The target is a putative pre-16S rRNA nuclease from the Parcubacteria group: MVILGLDYGDRYVGVALTDPDGEFTYRFGTIDQKRDDVLEEVQILIEEESVKKIVVGMPQGLRANETEQTQKTRAFVERLREEFGDTIELAEQTEIFSSAEARRIIEEEGGRKEEEHAEAARLVLESYIKKEIIKK

The starting binder is a nanobody: QVQLQESGGGLVQPGGSLRLSCIASGRTDSINNMGWFRQVPGKERTFVSGIYWVSGSTYYVNSVKGRFTISRDRAKNTVYLQMNSLKPEDTAVYYCAARDAGSVRSYWGQGTQVTVSS

Backbone model:
Amino acid sequence: MVILGLDYGDRYVGVALTDPDGEFTYRFGTIDQKRDDVLEEVQILIEEESVKKIVVGMPQGLRANETEQTQKTRAFVERLREEFGDTIELAEQTEIFSSAEARRIIEEEGGRKEEEHAEAARLVLESYIKKEIIKK
Amino acid sequence: QVQLQESGGGLVQPGGSLRLSCIASGRTDSINNMGWFRQVPGKERTFVSGIYWVSGSTYYVNSVKGRFTISRDRAKNTVYLQMNSLKPEDTAVYYCAARDAGSVRSYWGQGTQVTVSS
């Protein structure tokens, strides 16, 4: 199945996908919320890429306390659930330092700064898939 | 705004090789990545290989790793897929895809048939 990974931020939402067999993750793109409505763009992705599951990265500090970003991300997940929850499975993947790691990777590859958001989403997906494989 | 033209498909014997090409035209200055997908009739299109346009980093599904090589020539706006050690299960229509950094929408080529048969 194709799984959609999202790295939610105030302006930019990073997007990554798996292949249909769920074996590999790749950067797909970035939604600029100043130009596009995030729910409309997610609907398009679901239809065009045959998405069956959405994984949202949930930021977590070194302490288990909620931050402002965690609260915003959780509200976004509830918006996704309200809109797509009847047909799309939603999951959260706790992450630590995914944005900093994405920045390092993109800088080492010589990529564009905009690719950092998509890479952060890919790291979220990669972590989710590895965890699911271990559970088997 | 981006048009993709594929070429290089054909009929080949098992163990043989083919090289696919995909030329991008139109507004190509914002391309983030390009890649190849394949589809067998009655099944969903599946990812094969991709390349990040600026960095040149590549990735592959496990079933083609070591046999297929993706590359690009940015001056020609072209991505290539070198397919070696072809097997009958590689028989499919191969599609080129491109994606802009500022969009989640994909541009697709028309597809090119690859048939691996005795």
């Amino acid at each position: 199945m194709v799984i959609l990974g999202l790295d939610y931020g105030d302006r930019y939402v990073g997007v990554a996908l798996t292949d249909p067999d769920g074996e590999f993750t790749y950067r797909f793109g970035t939604i600029d919320q100043k130009r596009d409505d995030v729910l409309e763009e997610v609907q398009i992705l679901i239809e065009e890429e045959s998405v069956k599951k959405i994984v949202v990265g949930m930021p977590q500090g070194l302490r288990a306390n909620e931050t402002e970003q965690t609260q915003k991300t959780r509200a976004f997940v509830e918006r996704l659930r309200e809109e797509f929850g009847d047909t799309i499975e939603l999951a959260e993947q706790t992450e630590i330092f995914s944005s900093a790691e994405a920045r390092r990777i993109i800088e080492e590859e010589g990529g564009r700064k905009e690719e950092e958001h998509a890479e952060a989403a890919r790291l979220v997906l990669e972590s989710y898939i590895k965890k699911e494989i271990i559970k088997k | 705004q981006v048009q993709l033209q594929e070429s290089g498909g054909g009929l080949v014997q098992p163990g043989g090789s083919l090289r696919l090409s995909c030329i991008a035209s139109g507004r190509t200055d914002s391309i983030n990545n390009m890649g190849w997908f394949r589809q067998v009739p009655g099944k969903e299109r599946t990812f094969v290989s991709g390349i990040y346009w600026v960095s040149g980093s590549t990735y592959y599904v496990n079933s083609v790793k070591g046999r297929f090589t993706i590359s690009r020539d940015r001056a020609k706006n072209t991505v290539y897929l070198q397919m070696n050690s072809l097997k009958p299960e590689d028989t499919a229509v191969y599609y080129c895809a491109a994606r802009d950094a500022g969009s989640v929408r994909s541009y697709w080529g028309q597809g090119t048939q690859v048939t691996v048969s005795s």

Numbering is sequential along each chain and follows no antibody scheme. The site centres on the target strand from Tyr26 to Ile31. The binder's CDR3 meets a hydrophobic patch of target Val15, Phe28, Ile31 and Leu45, while CDR2 reaches target Phe24, Tyr26, Arg27, Glu109 and Arg112. Every structure and binding outcome here is computed, not measured. Each variant is compared with its parent sequence, the best design so far.

We begin with serine 30 to threonine in CDR1 and serine 103 to glycine in CDR3. Ser30 grazes target Arg112, and Ser103 grazes the target strand. Predicted binding stays about the same, so the parent sequence is kept. Both new residues also make only marginal contact, which may explain the indifference.

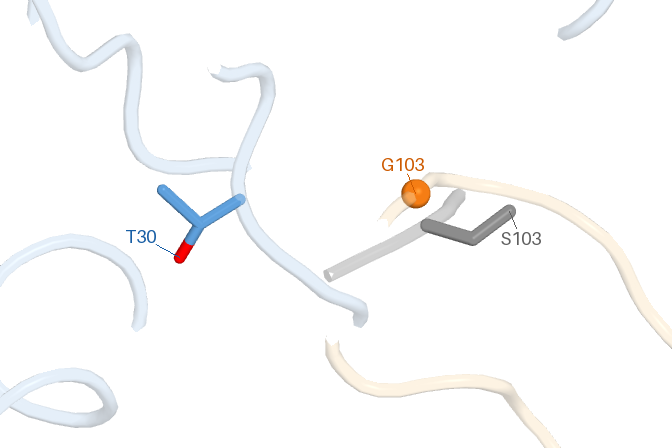
Serine 103 to glycine near target Thr30, with the old side chain gray, the new orange and the target blue. These views use one predicted model apiece and draw its polar contacts as dashes; a bond that most other predictions lack is treated as absent in the text.

Next come valine 54 to alanine in CDR2 and alanine 101 to valine in CDR3. Val54 rests against target Arg112, while Ala101 only brushes target Thr30 and Arg112. Modelled binding improves, and both changes are carried forward. Ala54 now sits against target Gly111, and Val101 reaches target Arg112 and Glu114. Moving bulk between the loops plausibly improves the fit, though neither change is tested alone.

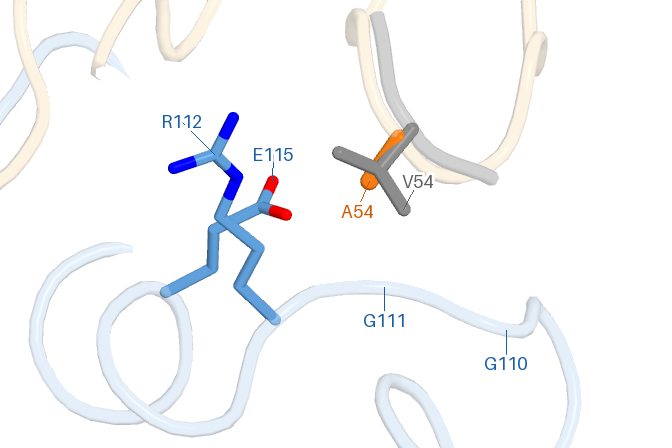
Valine 54 to alanine beside target Gly111 and Arg112.

Consider asparagine 32 to aspartate with valine 104 to isoleucine. Asn32, in CDR1, lies against target Glu115, and Val104 occupies the hydrophobic patch. After these changes, predicted affinity is far lower. No reliable pose emerges, so we can only infer causes: aspartate may repel Glu115, and isoleucine may crowd the patch.

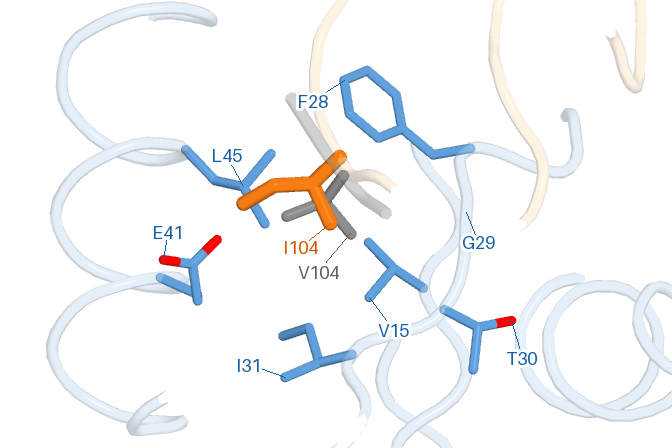
Valine 104 to isoleucine among target Val15, Phe28, Ile31 and Leu45.

Another variant combines isoleucine 31 to glutamate, tyrosine 52 to phenylalanine and serine 103 to arginine. The backbone of binder Ile31 hydrogen-bonds to target Arg112, Tyr52 bonds to the backbone of target Arg27, and Ser103 pairs backbone to backbone with target Thr30. The combination is expected to hinder binding greatly. Its placement is uncertain. Phenylalanine lacks the bonding hydroxyl, but either new charge could also be responsible.

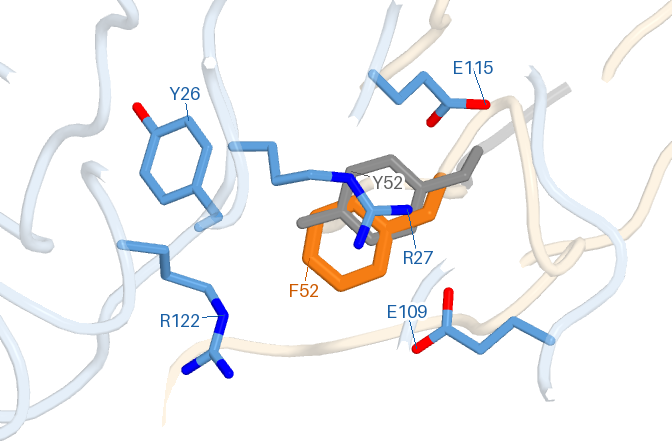
Tyrosine 52 to phenylalanine near target Tyr26 and Arg27, with the variant laid onto the earlier pose.

Now take asparagine 33 to valine and alanine 54 to serine. Asn33 skims target Arg27 and Phe28, and Ala54 contacts target Gly111. The pair is predicted to weaken binding sharply. The complex has no dependable geometry, and these modest old contacts do not explain why.

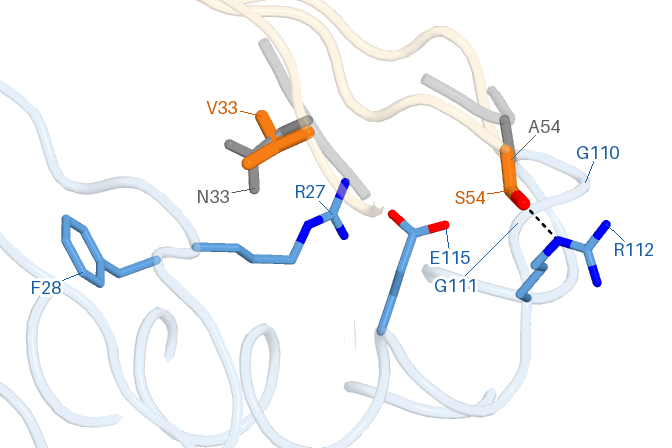
Alanine 54 to serine and asparagine 33 to valine, with target Arg27, Phe28 and Gly111.

Tyrosine 52 to phenylalanine returns alongside tyrosine 59 to phenylalanine. Tyr52 bonds to the target strand, while Tyr59, also in CDR2, leans on target Phe24 and Tyr26. Computed binding goes down steeply, with no settled pose. Only hydroxyls are removed, so the hydrogen bond from position 52 is a reasonable suspect.

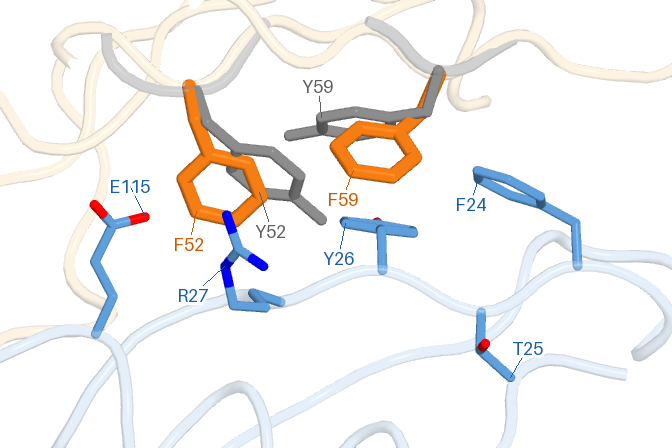
Tyrosines 52 and 59 to phenylalanine near target Phe24, Tyr26 and Arg27, with the variant laid onto the earlier pose.

The next changes are serine 30 to tryptophan and arginine 99 to leucine. Ser30 lightly touches target Arg112; Arg99, in CDR3, lies against target Phe28 and bonds to its backbone. Predicted binding deteriorates. Trp30 rests on Arg112, and Leu99 keeps the Phe28 contact without the hydrogen bond. Binder Ile31 also loses its bond to Arg112, so the added packing may not repay the lost polar contacts.

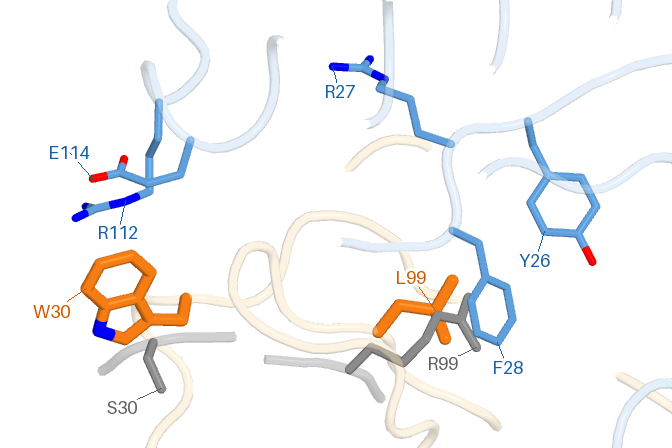
Arginine 99 to leucine and serine 30 to tryptophan, with target Phe28 and Arg112.

Serine 57 to alanine is paired with arginine 105 to leucine. Here Ser57 just reaches target Glu109, and Arg105 just reaches target Glu41 and Ile44. Afterwards, expected affinity is much lower, and the binder cannot be placed reliably. Both old residues make polar bonds to those glutamates in the starting design, so nonpolar replacements may suit these acidic edges poorly.

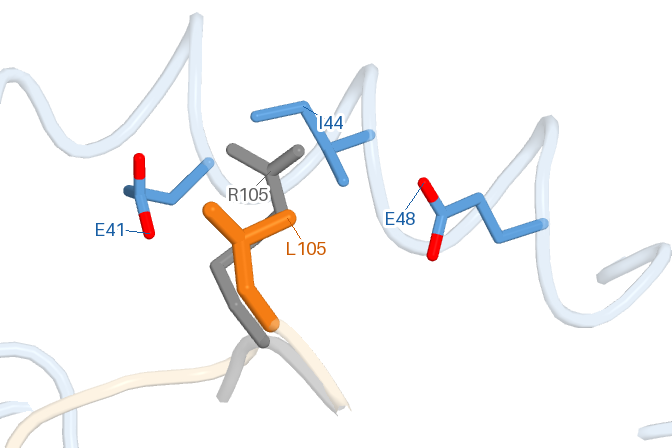
Arginine 105 to leucine beside target Glu41, Ile44 and Glu48.

We turn to tyrosine 52 to aspartate with arginine 99 to phenylalanine. The old residues bond to the target backbone at Arg27 and Phe28, respectively. In the model, these changes hinder binding severely, leaving no trustworthy pose. Aspartate may be too short to reach the strand, and phenylalanine cannot replace arginine's hydrogen bond.

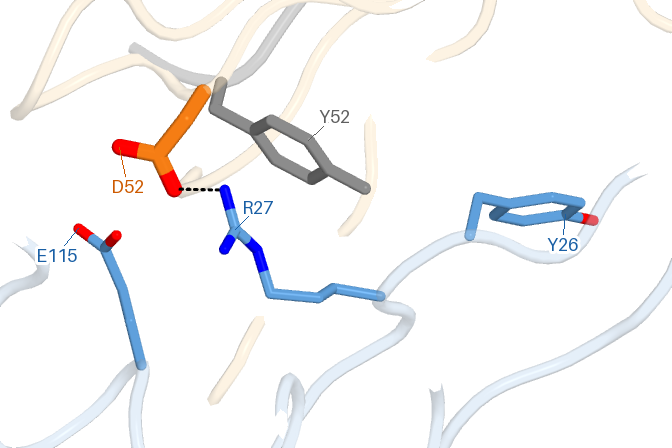
Tyrosine 52 to aspartate near target Tyr26, Arg27 and Glu115.

Within CDR3, take aspartate 100 to leucine and glycine 102 to asparagine. Asp100 has no persistent target contact, and the Gly102 backbone bonds to target Arg35. The changes are predicted to strengthen binding, and both enter the parent sequence. Leu100 likewise has no regular partner, and Asn102 keeps the backbone bond. The contacts leave the gain unexplained.

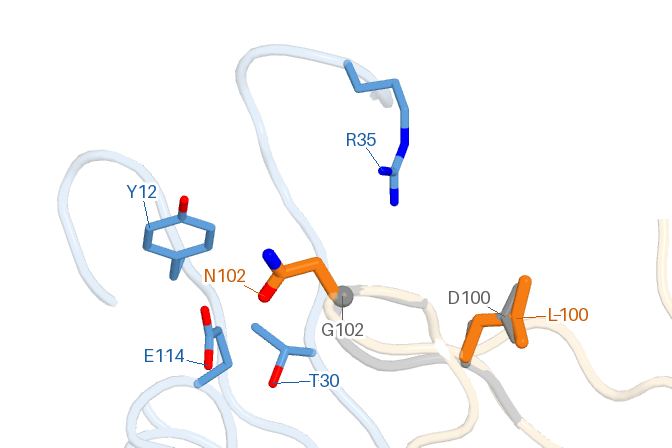
Glycine 102 to asparagine and aspartate 100 to leucine, with target Thr30, Arg35 and Glu114.

Next are asparagine 32 to lysine and arginine 105 to lysine. Asn32 touches target Glu115, and Arg105 forms a salt bridge with target Glu41. Computed binding goes far down, and the pose is unresolved. Lysine should suit both glutamates by charge, so size or bonding geometry may matter more.

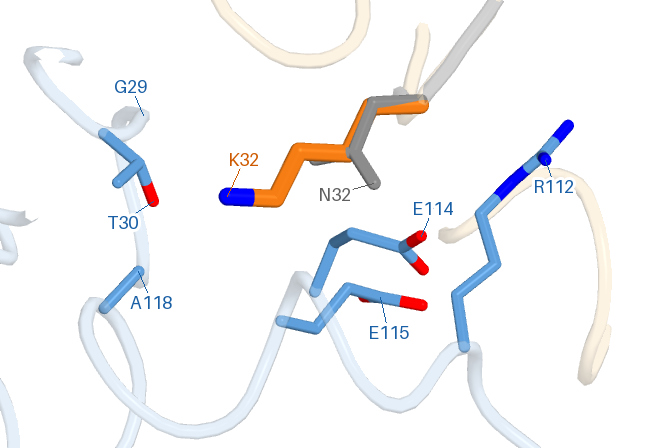
Asparagine 32 to lysine near target Glu114 and Glu115, with the variant laid onto the earlier pose.

Consider tyrosine 52 to glutamine, tyrosine 59 to tryptophan and serine 103 to threonine. Tyr52 bonds to target Arg27, Tyr59 rests on target Tyr26, and Ser103 pairs with target Thr30. Modelled binding improves, and all three are carried forward. Gln52 and Thr103 preserve the bonds to the target backbone, while Trp59 covers target Phe24 and Tyr26. Binder Asn32 leaves target Glu115 to bond to the strand at Arg27 and Phe28. Broader packing and these new bonds may outweigh those lost elsewhere, but no single change can be credited.

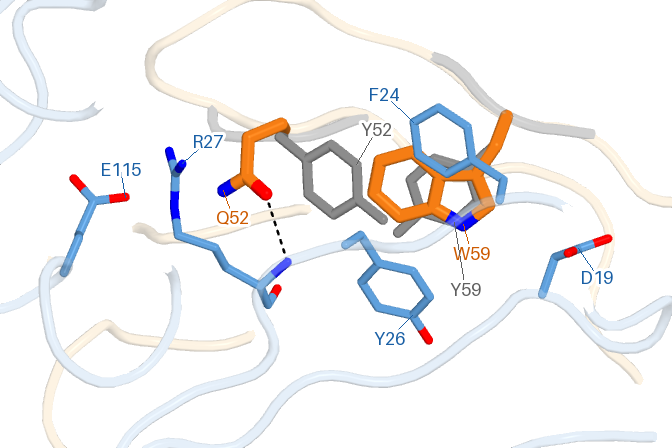
Tyrosine 52 to glutamine and tyrosine 59 to tryptophan near target Phe24, Tyr26 and Arg27, with the old binder laid onto the new pose.

Now take tryptophan 59 to phenylalanine and arginine 105 to glutamine. Trp59 covers target Phe24 and Tyr26, and Arg105 pairs with target Glu41. Afterwards, predicted affinity is lower. Phe59 retains both aromatic partners, but Gln105 makes no lasting contact. The lost salt bridge and the smaller ring could each contribute.

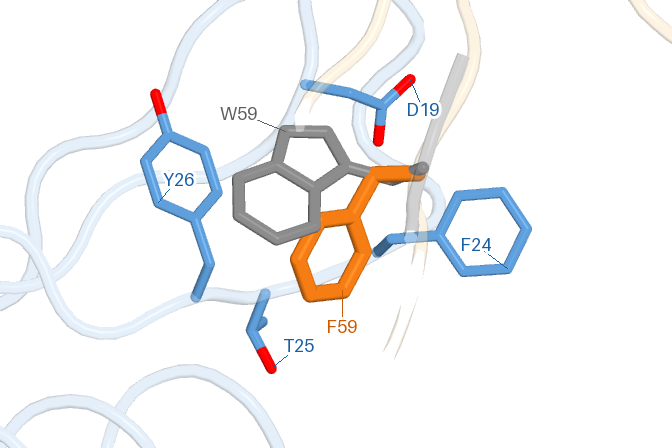
Tryptophan 59 to phenylalanine beside target Phe24 and Tyr26.

Another variant has glutamine 52 to glutamate, tryptophan 59 to tyrosine and valine 101 to isoleucine. Gln52 bonds to the target strand, Trp59 covers the aromatic pair, and Val101 touches target Arg112 and Glu115 while its backbone bonds to target Thr30. The changes are expected to hinder binding greatly. Glu52 gains a salt bridge with target Arg27 but lies near the like-charged Glu115. Tyr59 trades target Phe24 for Arg27, and positions 32, 52 and 101 lose their earlier hydrogen bonds to the strand. Those losses and the repulsion probably outweigh the new bridge.

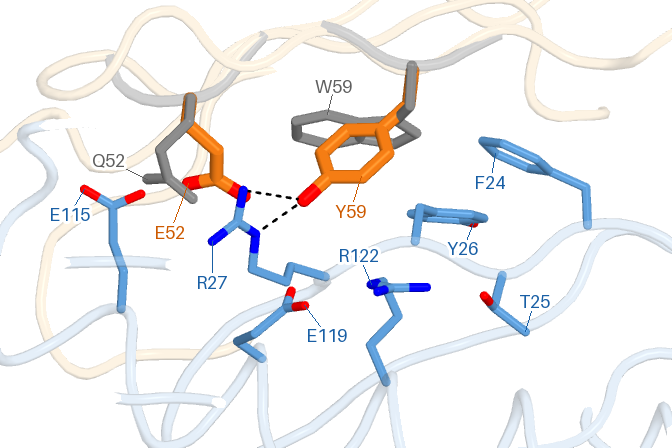
Tryptophan 59 to tyrosine and glutamine 52 to glutamate near target Tyr26, Arg27 and Glu115, with the old binder laid onto the new pose.

Asparagine 33 to glycine comes with valine 104 to threonine. Asn33 now bonds to the backbone of target Arg27, and Val104 fills the hydrophobic patch. The pair is predicted to weaken binding sharply. Gly33 loses contact, and Thr104 bonds to target Glu41 but leaves target Ile31. Binder Asn32 and Gln52 also lose their Arg27 bonds. A polar group in the patch and a loosened hold on the strand are both plausible causes.

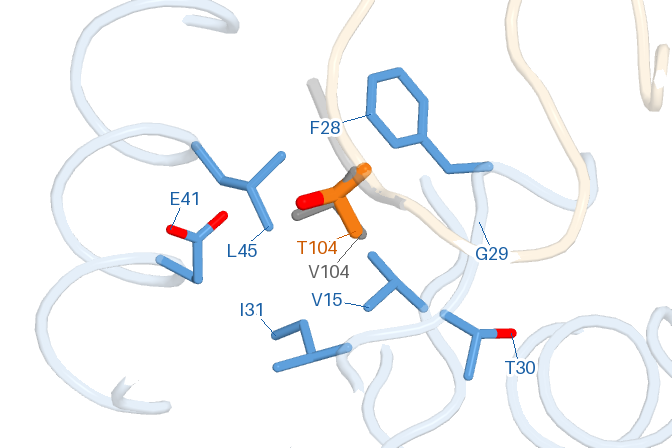
Valine 104 to threonine among target Phe28, Ile31, Glu41 and Leu45.

Within CDR2, take serine 55 to tyrosine and threonine 58 to tyrosine. Ser55 rests on target Glu109, and Thr58 grazes target Phe24. Computed binding goes down steeply. Tyr55 still meets Glu109, Tyr58 finds no stable partner, and binder Val101 loses target Arg112. The added bulk may disturb the fit, though the contacts hardly explain so large a drop.

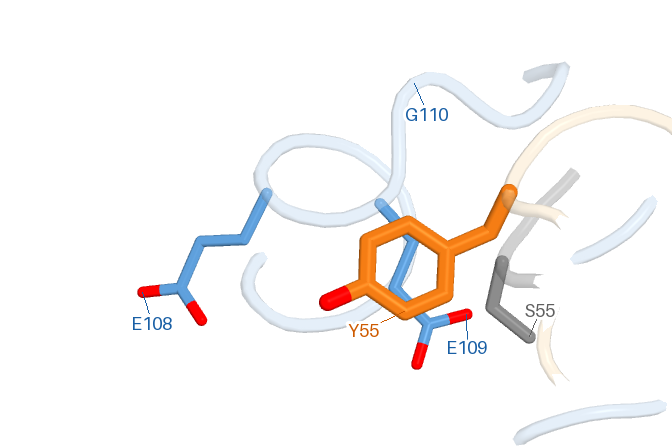
Serine 55 to tyrosine beside target Glu108, Glu109 and Gly110.

Serine 30 to glycine is paired with tryptophan 59 to phenylalanine. Ser30 brushes target Arg112, and Trp59 lies on target Phe24 and Tyr26. Predicted binding deteriorates. Both new residues keep the same partners. Phenylalanine has now replaced this tryptophan in two poorer variants, suggesting that ring size matters, though neither isolates it.

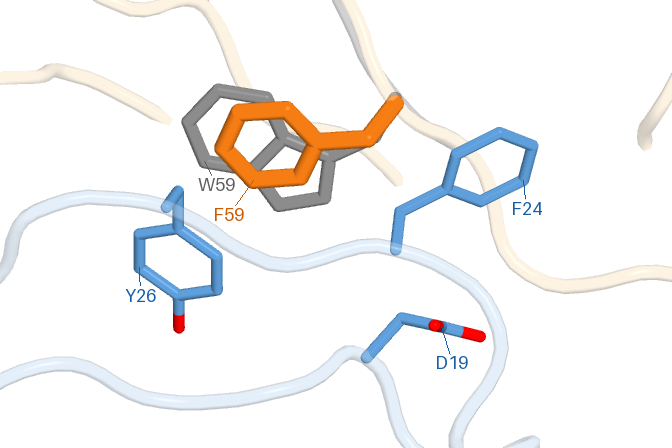
Tryptophan 59 to phenylalanine near target Asp19, Phe24 and Tyr26.

The best design overall carries Gln52, Ala54, Trp59, Leu100, Val101, Asn102 and Thr103, and is predicted to bind far better than the start: QVQLQESGGGLVQPGGSLRLSCIASGRTDSINNMGWFRQVPGKERTFVSGIQWASGSTWYVNSVKGRFTISRDRAKNTVYLQMNSLKPEDTAVYYCAARLVNTVRSYWGQGTQVTVSS

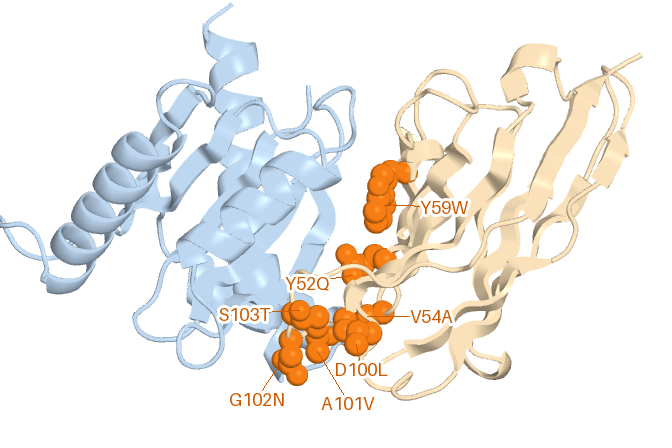
The final complex, with the target pale blue, the binder pale orange and the changed side chains as orange spheres.

What does this target want? The predictions favor neutral polar side chains at binder positions 32, 33 and 52, hydrogen-bonding to the target backbone around Arg27 and Phe28, while the backbones of binder Val101 and Thr103 hold target Thr30. They favor valine at 104 in the hydrophobic patch and a broad aromatic at 59 over target Phe24 and Tyr26. Small residues at 54 and 55 appear to suit the surface near target Glu109 and Gly111, and arginines at 99 and 105 pair with target Glu49 and Glu41.

The predictions disfavor charge at 32, acids or phenylalanine at 52, a larger or polar residue at 104, added bulk at 55 and 58, and replacing either arginine. Because every variant combines changes, each of these preferences remains an inference.